# Substitutions in a minibinder against a Micromonospora DUF4397 protein

The target is a DUF4397 domain-containing protein from Micromonospora.

Target sequence: MPTITVRRALDAGGLLRRIKVEIDGQVVARLKRGAVQSVDVAPGRHKVRAHLDWQSSAPVEVYLAGTETIALEAAIAERSMASTATFLRPESGLDLQVV

Starting binder, the first template: NEFYENLKISIIKQIWYYANVVYLKVKDYYYKNIKPALGKELSKEEDLNIIDEIIEKIQKAIIPIVLAILLAVEALEAQ

Predicted structure:
Amino acid sequence: MPTITVRRALDAGGLLRRIKVEIDGQVVARLKRGAVQSVDVAPGRHKVRAHLDWQSSAPVEVYLAGTETIALEAAIAERSMASTATFLRPESGLDLQVV
Amino acid sequence: NEFYENLKISIIKQIWYYANVVYLKVKDYYYKNIKPALGKELSKEEDLNIIDEIIEKIQKAIIPIVLAILLAVEALEAQ
Repeated sequence: MPTITVRRALDAGGLLRRIKVEIDGQVVARLKRGAVQSVDVAPGRHKVRAHLDWQSSAPVEVYLAGTETIALEAAIAERSMASTATFLRPESGLDLQVV
Repeated sequence: NEFYENLKISIIKQIWYYANVVYLKVKDYYYKNIKPALGKELSKEEDLNIIDEIIEKIQKAIIPIVLAILLAVEALEAQ
């Protein structure tokens, strides 16, 4: 089965909190700083999103076939800790990227 | 203007600090008062989802107030 690996960067925010990772609307992981978790998924397209408090990431769509593995990294964006953007555009307060 | 930029950053950092405090207090209140009153066994994931929903409602009420304060600071800076 294909696998999505999700990890959380050593970001500076949310030391007591976990980033909630959703694949296709279902929560699959709650990640502390530096944590990694792998999730088996069906072949095809998947939409991955990260959430914390009032903030989320842009969705990331990935396509997986066979036994492919894709890794994603989630983090609290540095801009969210130092600017009003975290309150004006909460849907991009977290980073989520293919690595 | 460095004074107003530092003030905004300080407010933002305080909001992050209070978000952590609110999380700990809501979690504690949930397990002590809300979960026993539900009368059914929930998985840890279900518990966390309820806690997240409570926090989301609190944040939805507070975020407009925080934005108003930050916008007022920006307006003062422009004078």

All structures and effects on binding described here are computed by a model, not measured.

## Isoleucine 12 to leucine

What does swapping isomers in the binder's first helix do? It is predicted to impair binding. Ile12 rests against target Met81 and Ser83, whereas the leucine variant cannot be placed reliably. Both residues are hydrophobic, so shape may matter here.

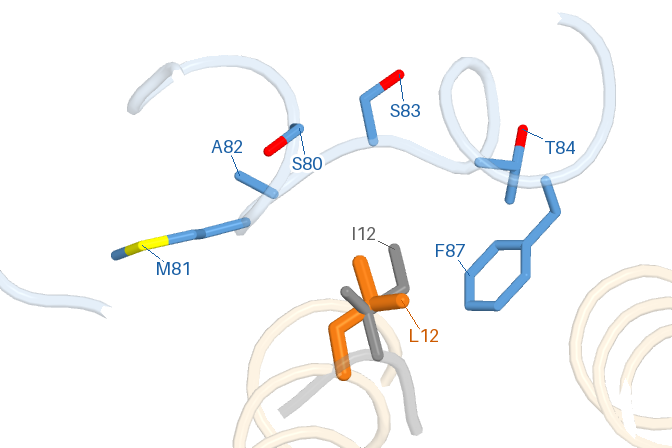
Isoleucine 12 to leucine, with the old side chain gray, the new one orange, and target residues including Met81 and Ser83 blue. Throughout, dashed lines are the polar contacts of just the one model drawn; the text counts only contacts that most of the models share.

## Leucine 48 to tyrosine, leucine 67 to valine

How does the second helix take one larger and one smaller side chain? Predicted affinity is about the same, and the template stays. Tyr48 lies against target Arg30 as leucine does, while position 67 trades target Leu88 for Phe87. Contacts are largely kept or exchanged, which may explain the tie.

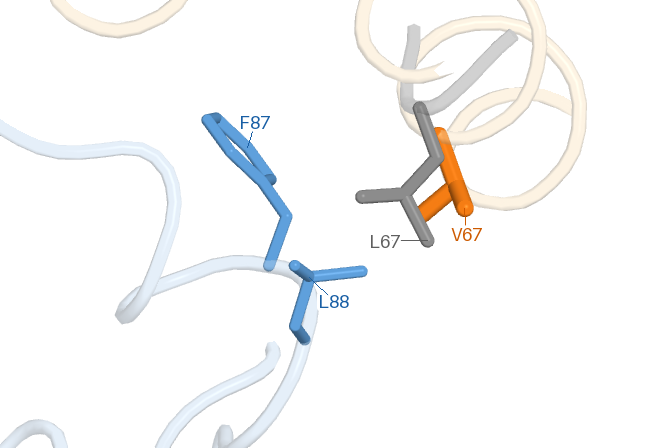
Leucine 67 to valine, beside target Phe87 and Leu88.

## Isoleucine 12 to phenylalanine

What about an aromatic ring at position 12? Predicted binding hardly changes, and the substitution is not kept. The binder sits differently, however, with Phe12 meeting target Trp54 instead of Met81 and Ser83. Similar outcomes can conceal different interfaces.

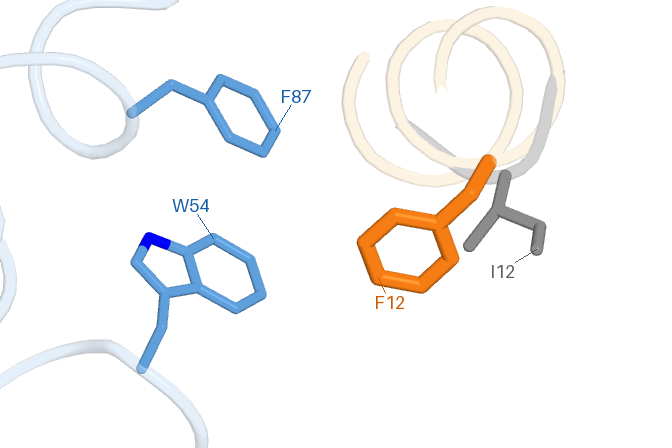
Isoleucine 12 to phenylalanine near target Trp54 and Phe87, with the old binder overlaid on the new pose.

## Glutamine 59 to lysine

What follows when a second-helix amide gives way to a positive charge? The result is a predicted loss. Gln59 hydrogen-bonds to target Asp53 and the backbone of Trp54, while the variant has no dependable pose. Lysine might seem suited to an aspartate, but it probably cannot reproduce the amide's bonding geometry.

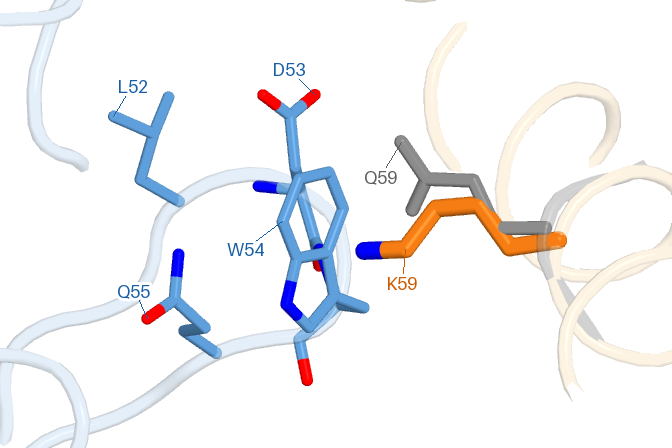
Glutamine 59 to lysine, overlaid on the template's pose near target Asp53 and Trp54.

## Glutamate 45 to glutamine, valine 66 to arginine

How does a more positive second helix fare? Predicted affinity is lower. In the template, Glu45 forms a salt bridge with target Arg30 and Val66 touches target Phe87; the variant's placement is uncertain. Either the neutralized acid or the bulky charge at a hydrophobic contact could be responsible.

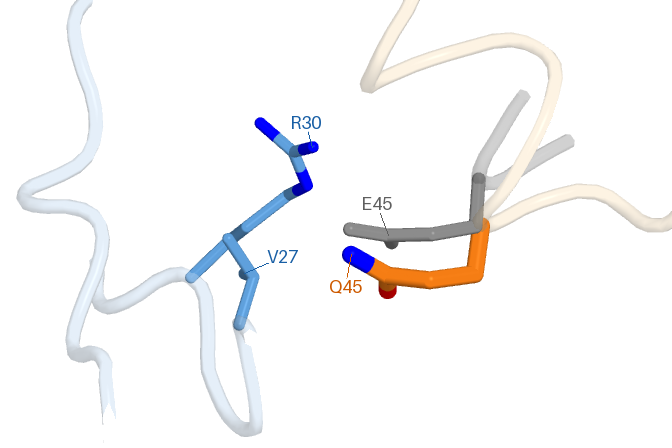
Glutamate 45 to glutamine, with target Val27 and Arg30.

## Isoleucine 55 to tyrosine

What does a large ring do at this second-helix position? It brings a predicted loss. Ile55 only grazes target Arg17 and Asp53, and no trustworthy complex emerges with tyrosine. There may be too little room for the ring.

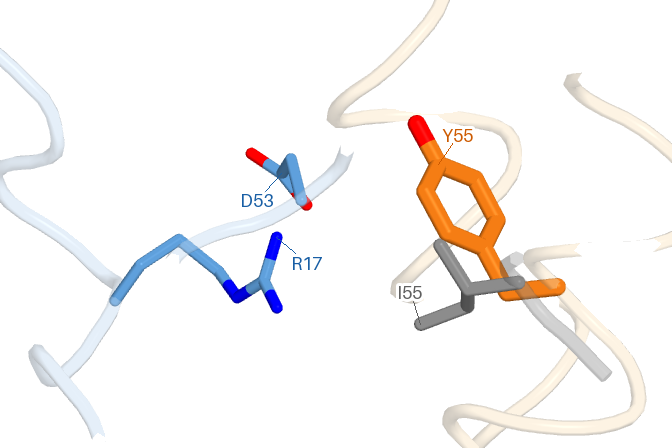
Isoleucine 55 to tyrosine, overlaid on the template's pose beside target Arg17 and Asp53.

## Isoleucine 55 to valine

And a smaller residue in the same place? Predicted affinity is essentially unchanged, so the template stands. Val55 still brushes target Asp53, although binder Asn20 loses touch with target Leu16. Isoleucine's extra carbon appears to contribute little.

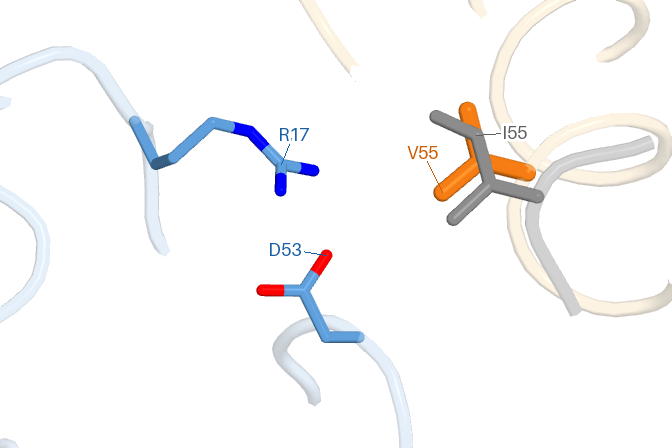
Isoleucine 55 to valine, beside target Arg17 and Asp53.

## Aspartate 52 to tryptophan, leucine 70 to tyrosine

What comes of adding two aromatics to the second helix? Together they are predicted to impair binding. Asp52 pairs with target Lys20 and Arg30, and Leu70 sits against target Thr84 and Phe87. Tryptophan cannot make those salt bridges, a plausible cost, but the variant has no clear pose and Tyr70 may share the blame.

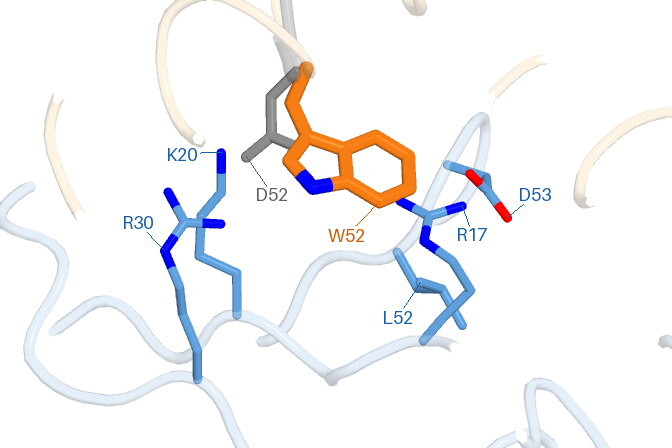
Aspartate 52 to tryptophan, overlaid on the template's pose near target Lys20 and Arg30.

## Lysine 13 to valine, glutamine 59 to methionine

What if a polar residue in each helix turns hydrophobic? Predicted affinity drops. Lys13 scarcely reaches target Met81, whereas Gln59 makes hydrogen bonds that methionine cannot replace. The variant's position is unresolved, as with Lys59, which suggests those bonds matter in this template, though Val13 is not tested alone.

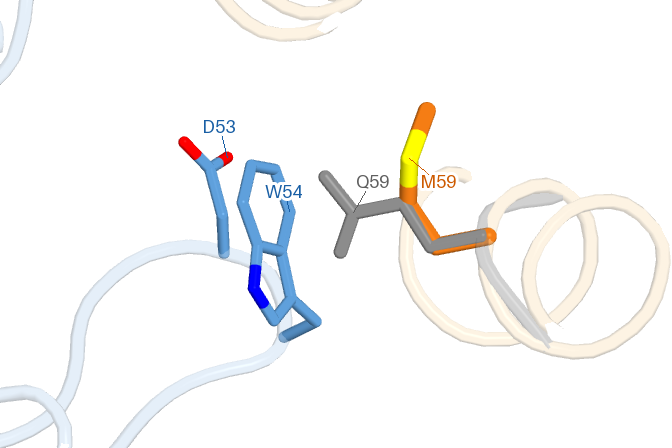
Glutamine 59 to methionine, overlaid on the template's pose beside target Asp53 and Trp54.

## Valine 66 to leucine, leucine 70 to serine

How do substitutions one turn apart, late in the second helix, play out? They give a predicted loss. Val66 and Leu70 both cover target Phe87, and the variant finds no convincing fit. Small, polar serine may uncover the ring, or Leu66 may crowd it.

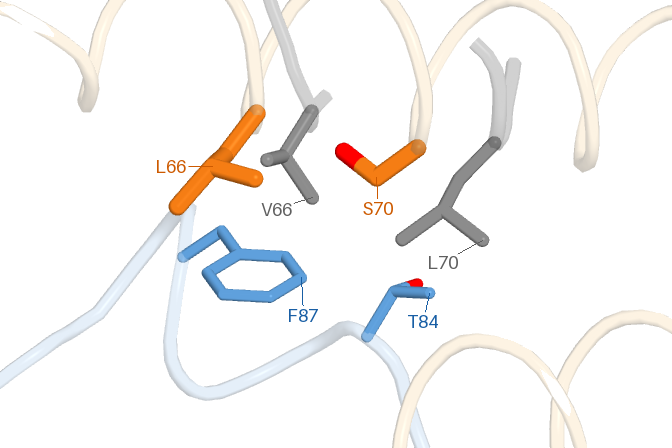
Valine 66 to leucine and leucine 70 to serine, with target Thr84 and Phe87.

## Asparagine 20 to glutamate, isoleucine 63 to arginine

What happens with an acid in the first helix and a base in the second? Predicted affinity is far higher, and this variant replaces the starting binder as the template.

Asn20 simply leans on target Leu16. Glu20 also reaches Gly14 and hydrogen-bonds to the backbone of Leu15 and Leu16, in a target loop whose NH groups would suit a carboxylate. Arg63 keeps isoleucine's packing against target Trp54 and Phe87 and adds a hydrogen bond to the Phe87 backbone. Elsewhere, binder Glu45 switches its salt bridge from target Arg30 to Arg18. The new backbone bonds probably anchor both helices, but the credit cannot be divided.

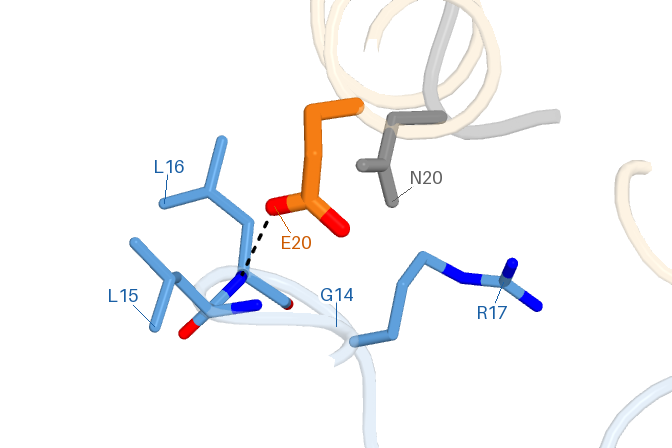
Asparagine 20 to glutamate, beside target Gly14, Leu15, Leu16 and Arg17.

## Tryptophan 16 to histidine, glutamate 56 to tyrosine

How does the template respond to a smaller ring in the first helix and a new ring in the second? The predicted loss is large. Trp16 nestles among target Leu52, Gln55, Ile76, Ser80 and Met81. His16 keeps the hydrogen bond to the Ser80 backbone and meets Trp54, but gives up Leu52, Gln55 and Ile76.

Glu56 forms a salt bridge with target Lys20, whereas Tyr56 makes no lasting contact. A less well filled pocket and a missing charge pair may both contribute.

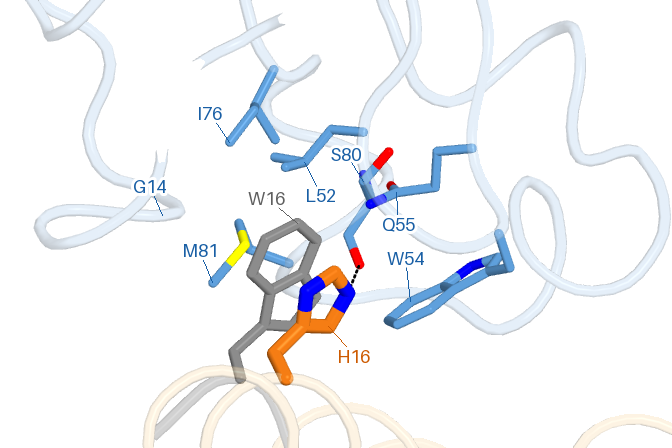
Tryptophan 16 to histidine, among target residues including Leu52, Trp54, Ile76 and Ser80.

## Glutamate 56 to tyrosine, glutamine 59 to lysine

What if Tyr56 comes with a nearby lysine instead? Predicted affinity is much lower. The acid that pairs with target Lys20 is gone, as is the glutamine lying against target Asp53 and Trp54, and the binder cannot be confidently positioned. Lys59 alone is unfavorable in the earlier template, so Tyr56 need not be the whole cause.

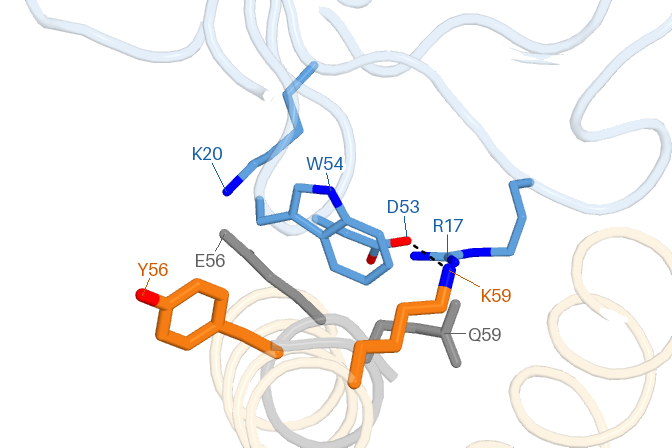
Glutamate 56 to tyrosine and glutamine 59 to lysine, near target Lys20, Asp53 and Trp54.

## Isoleucine 12 to glycine, glutamate 56 to tyrosine

And Tyr56 with a glycine in the first helix? This pair is predicted to impair binding severely. Glycine removes the side chain touching target Met81, Ser83 and Thr84 and may loosen the helix; no reliable pose results. Every variant carrying Tyr56 fares much worse, which casts suspicion on it without isolating it.

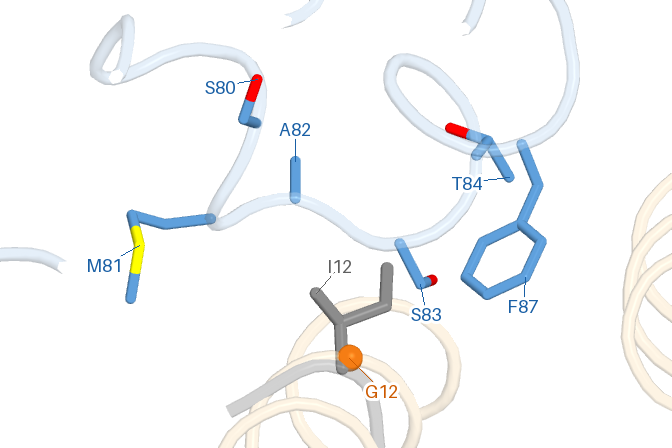
Isoleucine 12 to glycine, with target residues including Met81, Ser83 and Thr84.

## Isoleucine 9 to lysine, isoleucine 15 to tyrosine

What is the effect of replacing two first-helix isoleucines? It is a predicted gain, and both substitutions enter the template. Ile9 and Ile15 only skim target Ala82 and Phe87, respectively. Lys9 now rests on Ala82, while Tyr15 lies against target Trp54 and Phe87 and hydrogen-bonds to Trp54. The longer side chains appear to close gaps, though either could account for the gain.

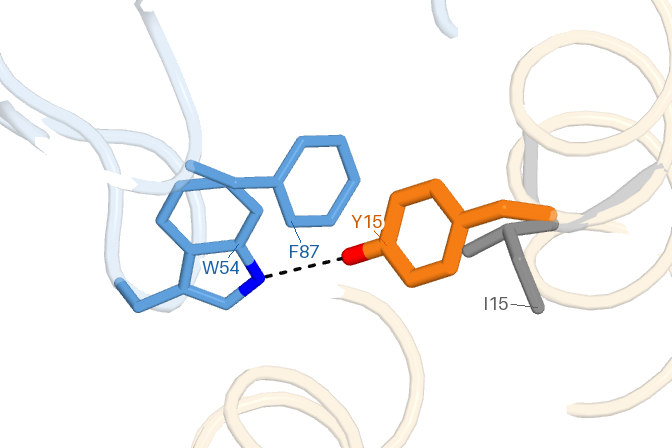
Isoleucine 15 to tyrosine, beside target Trp54 and Phe87.

## Isoleucine 55 to threonine

How does a small polar residue do at position 55? It is predicted to improve binding and joins the template. Thr55 contacts target Arg17, as Ile55 does by this stage. Binder Trp16 regains packing with target Ser80, while binder Glu74 loses a hydrogen bond to target Thr84.

These contacts do not clearly explain the gain. Given the tyrosine and valine results in the first template, the site may prefer a compact residue, with a hydroxyl suiting its charged surroundings.

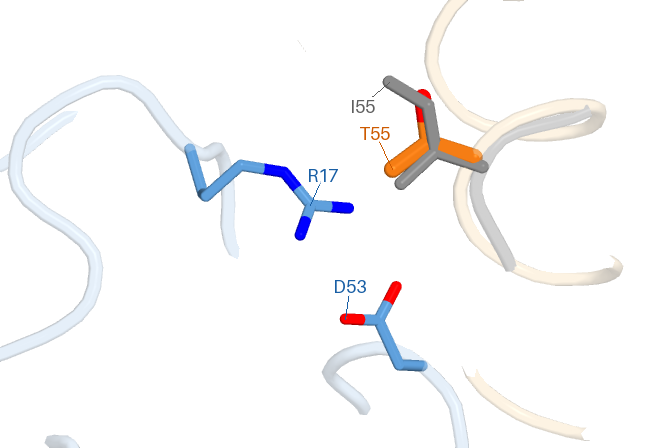
Isoleucine 55 to threonine, beside target Arg17 and Asp53.

## Glutamate 20 to glutamine, glutamate 45 to proline

What happens when each helix gives up an acid? A large predicted loss follows, and the template is retained. Glu20 holds the target's Gly14 to Leu16 loop, but in a shifted pose Gln20 lies against target Trp54 and Phe87 and bonds to the Ser80 backbone. Pro45 has no stable contact to replace the salt bridge with target Arg18. Either lost charge might unseat the binder, and proline may also disturb its helix.

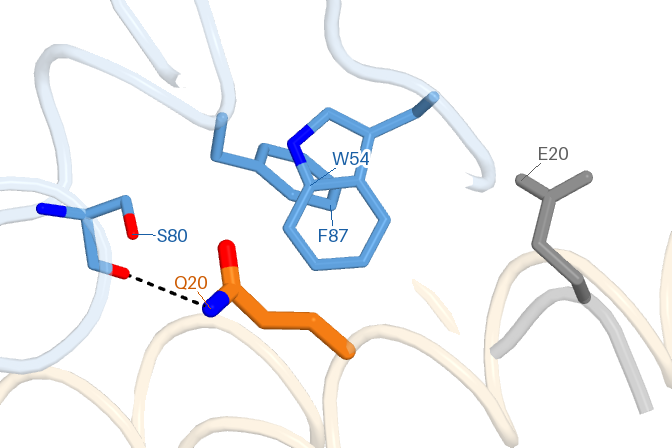
Glutamate 20 to glutamine near target Trp54, Ser80 and Phe87, with the old binder overlaid on the new pose.

## What the predictions favor

The best design carries Lys9, Tyr15, Glu20, Thr55 and Arg63, with a confidently modelled interface and far higher predicted affinity than the start.

Its sequence: NEFYENLKKSIIKQYWYYAEVVYLKVKDYYYKNIKPALGKELSKEEDLNIIDEITEKIQKAIRPIVLAILLAVEALEAQ

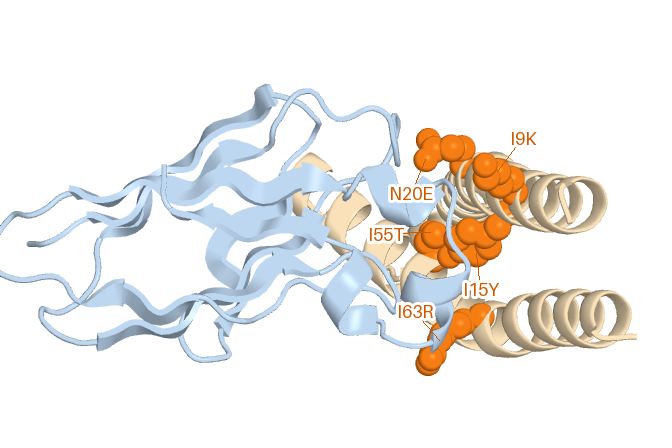
The final complex, with the target pale blue, the binder pale orange and the substituted side chains as orange spheres.

The predictions favor a binder that combines hydrophobic packing with hydrogen bonds to the target's backbone. On the first helix, that means isoleucine at 12, large aromatics at 15 and 16, and glutamate at 20 facing the target's Leu15 and Leu16. On the second, it means arginine at 63 and nonpolar Val66 and Leu70 around target Phe87, a compact polar residue at 55, and glutamine at 59. Acids at 45, 52, 53 and 56 complement target Arg18, Lys20 and Arg30, while binder positions 48 and 67 appear more tolerant.

The predictions disfavor removing interface acids, shrinking Trp16 or Leu70, and placing leucine or glycine at 12, tyrosine at 55, or lysine or methionine at 59. Many of these preferences come from paired substitutions, so the role of each residue remains an inference.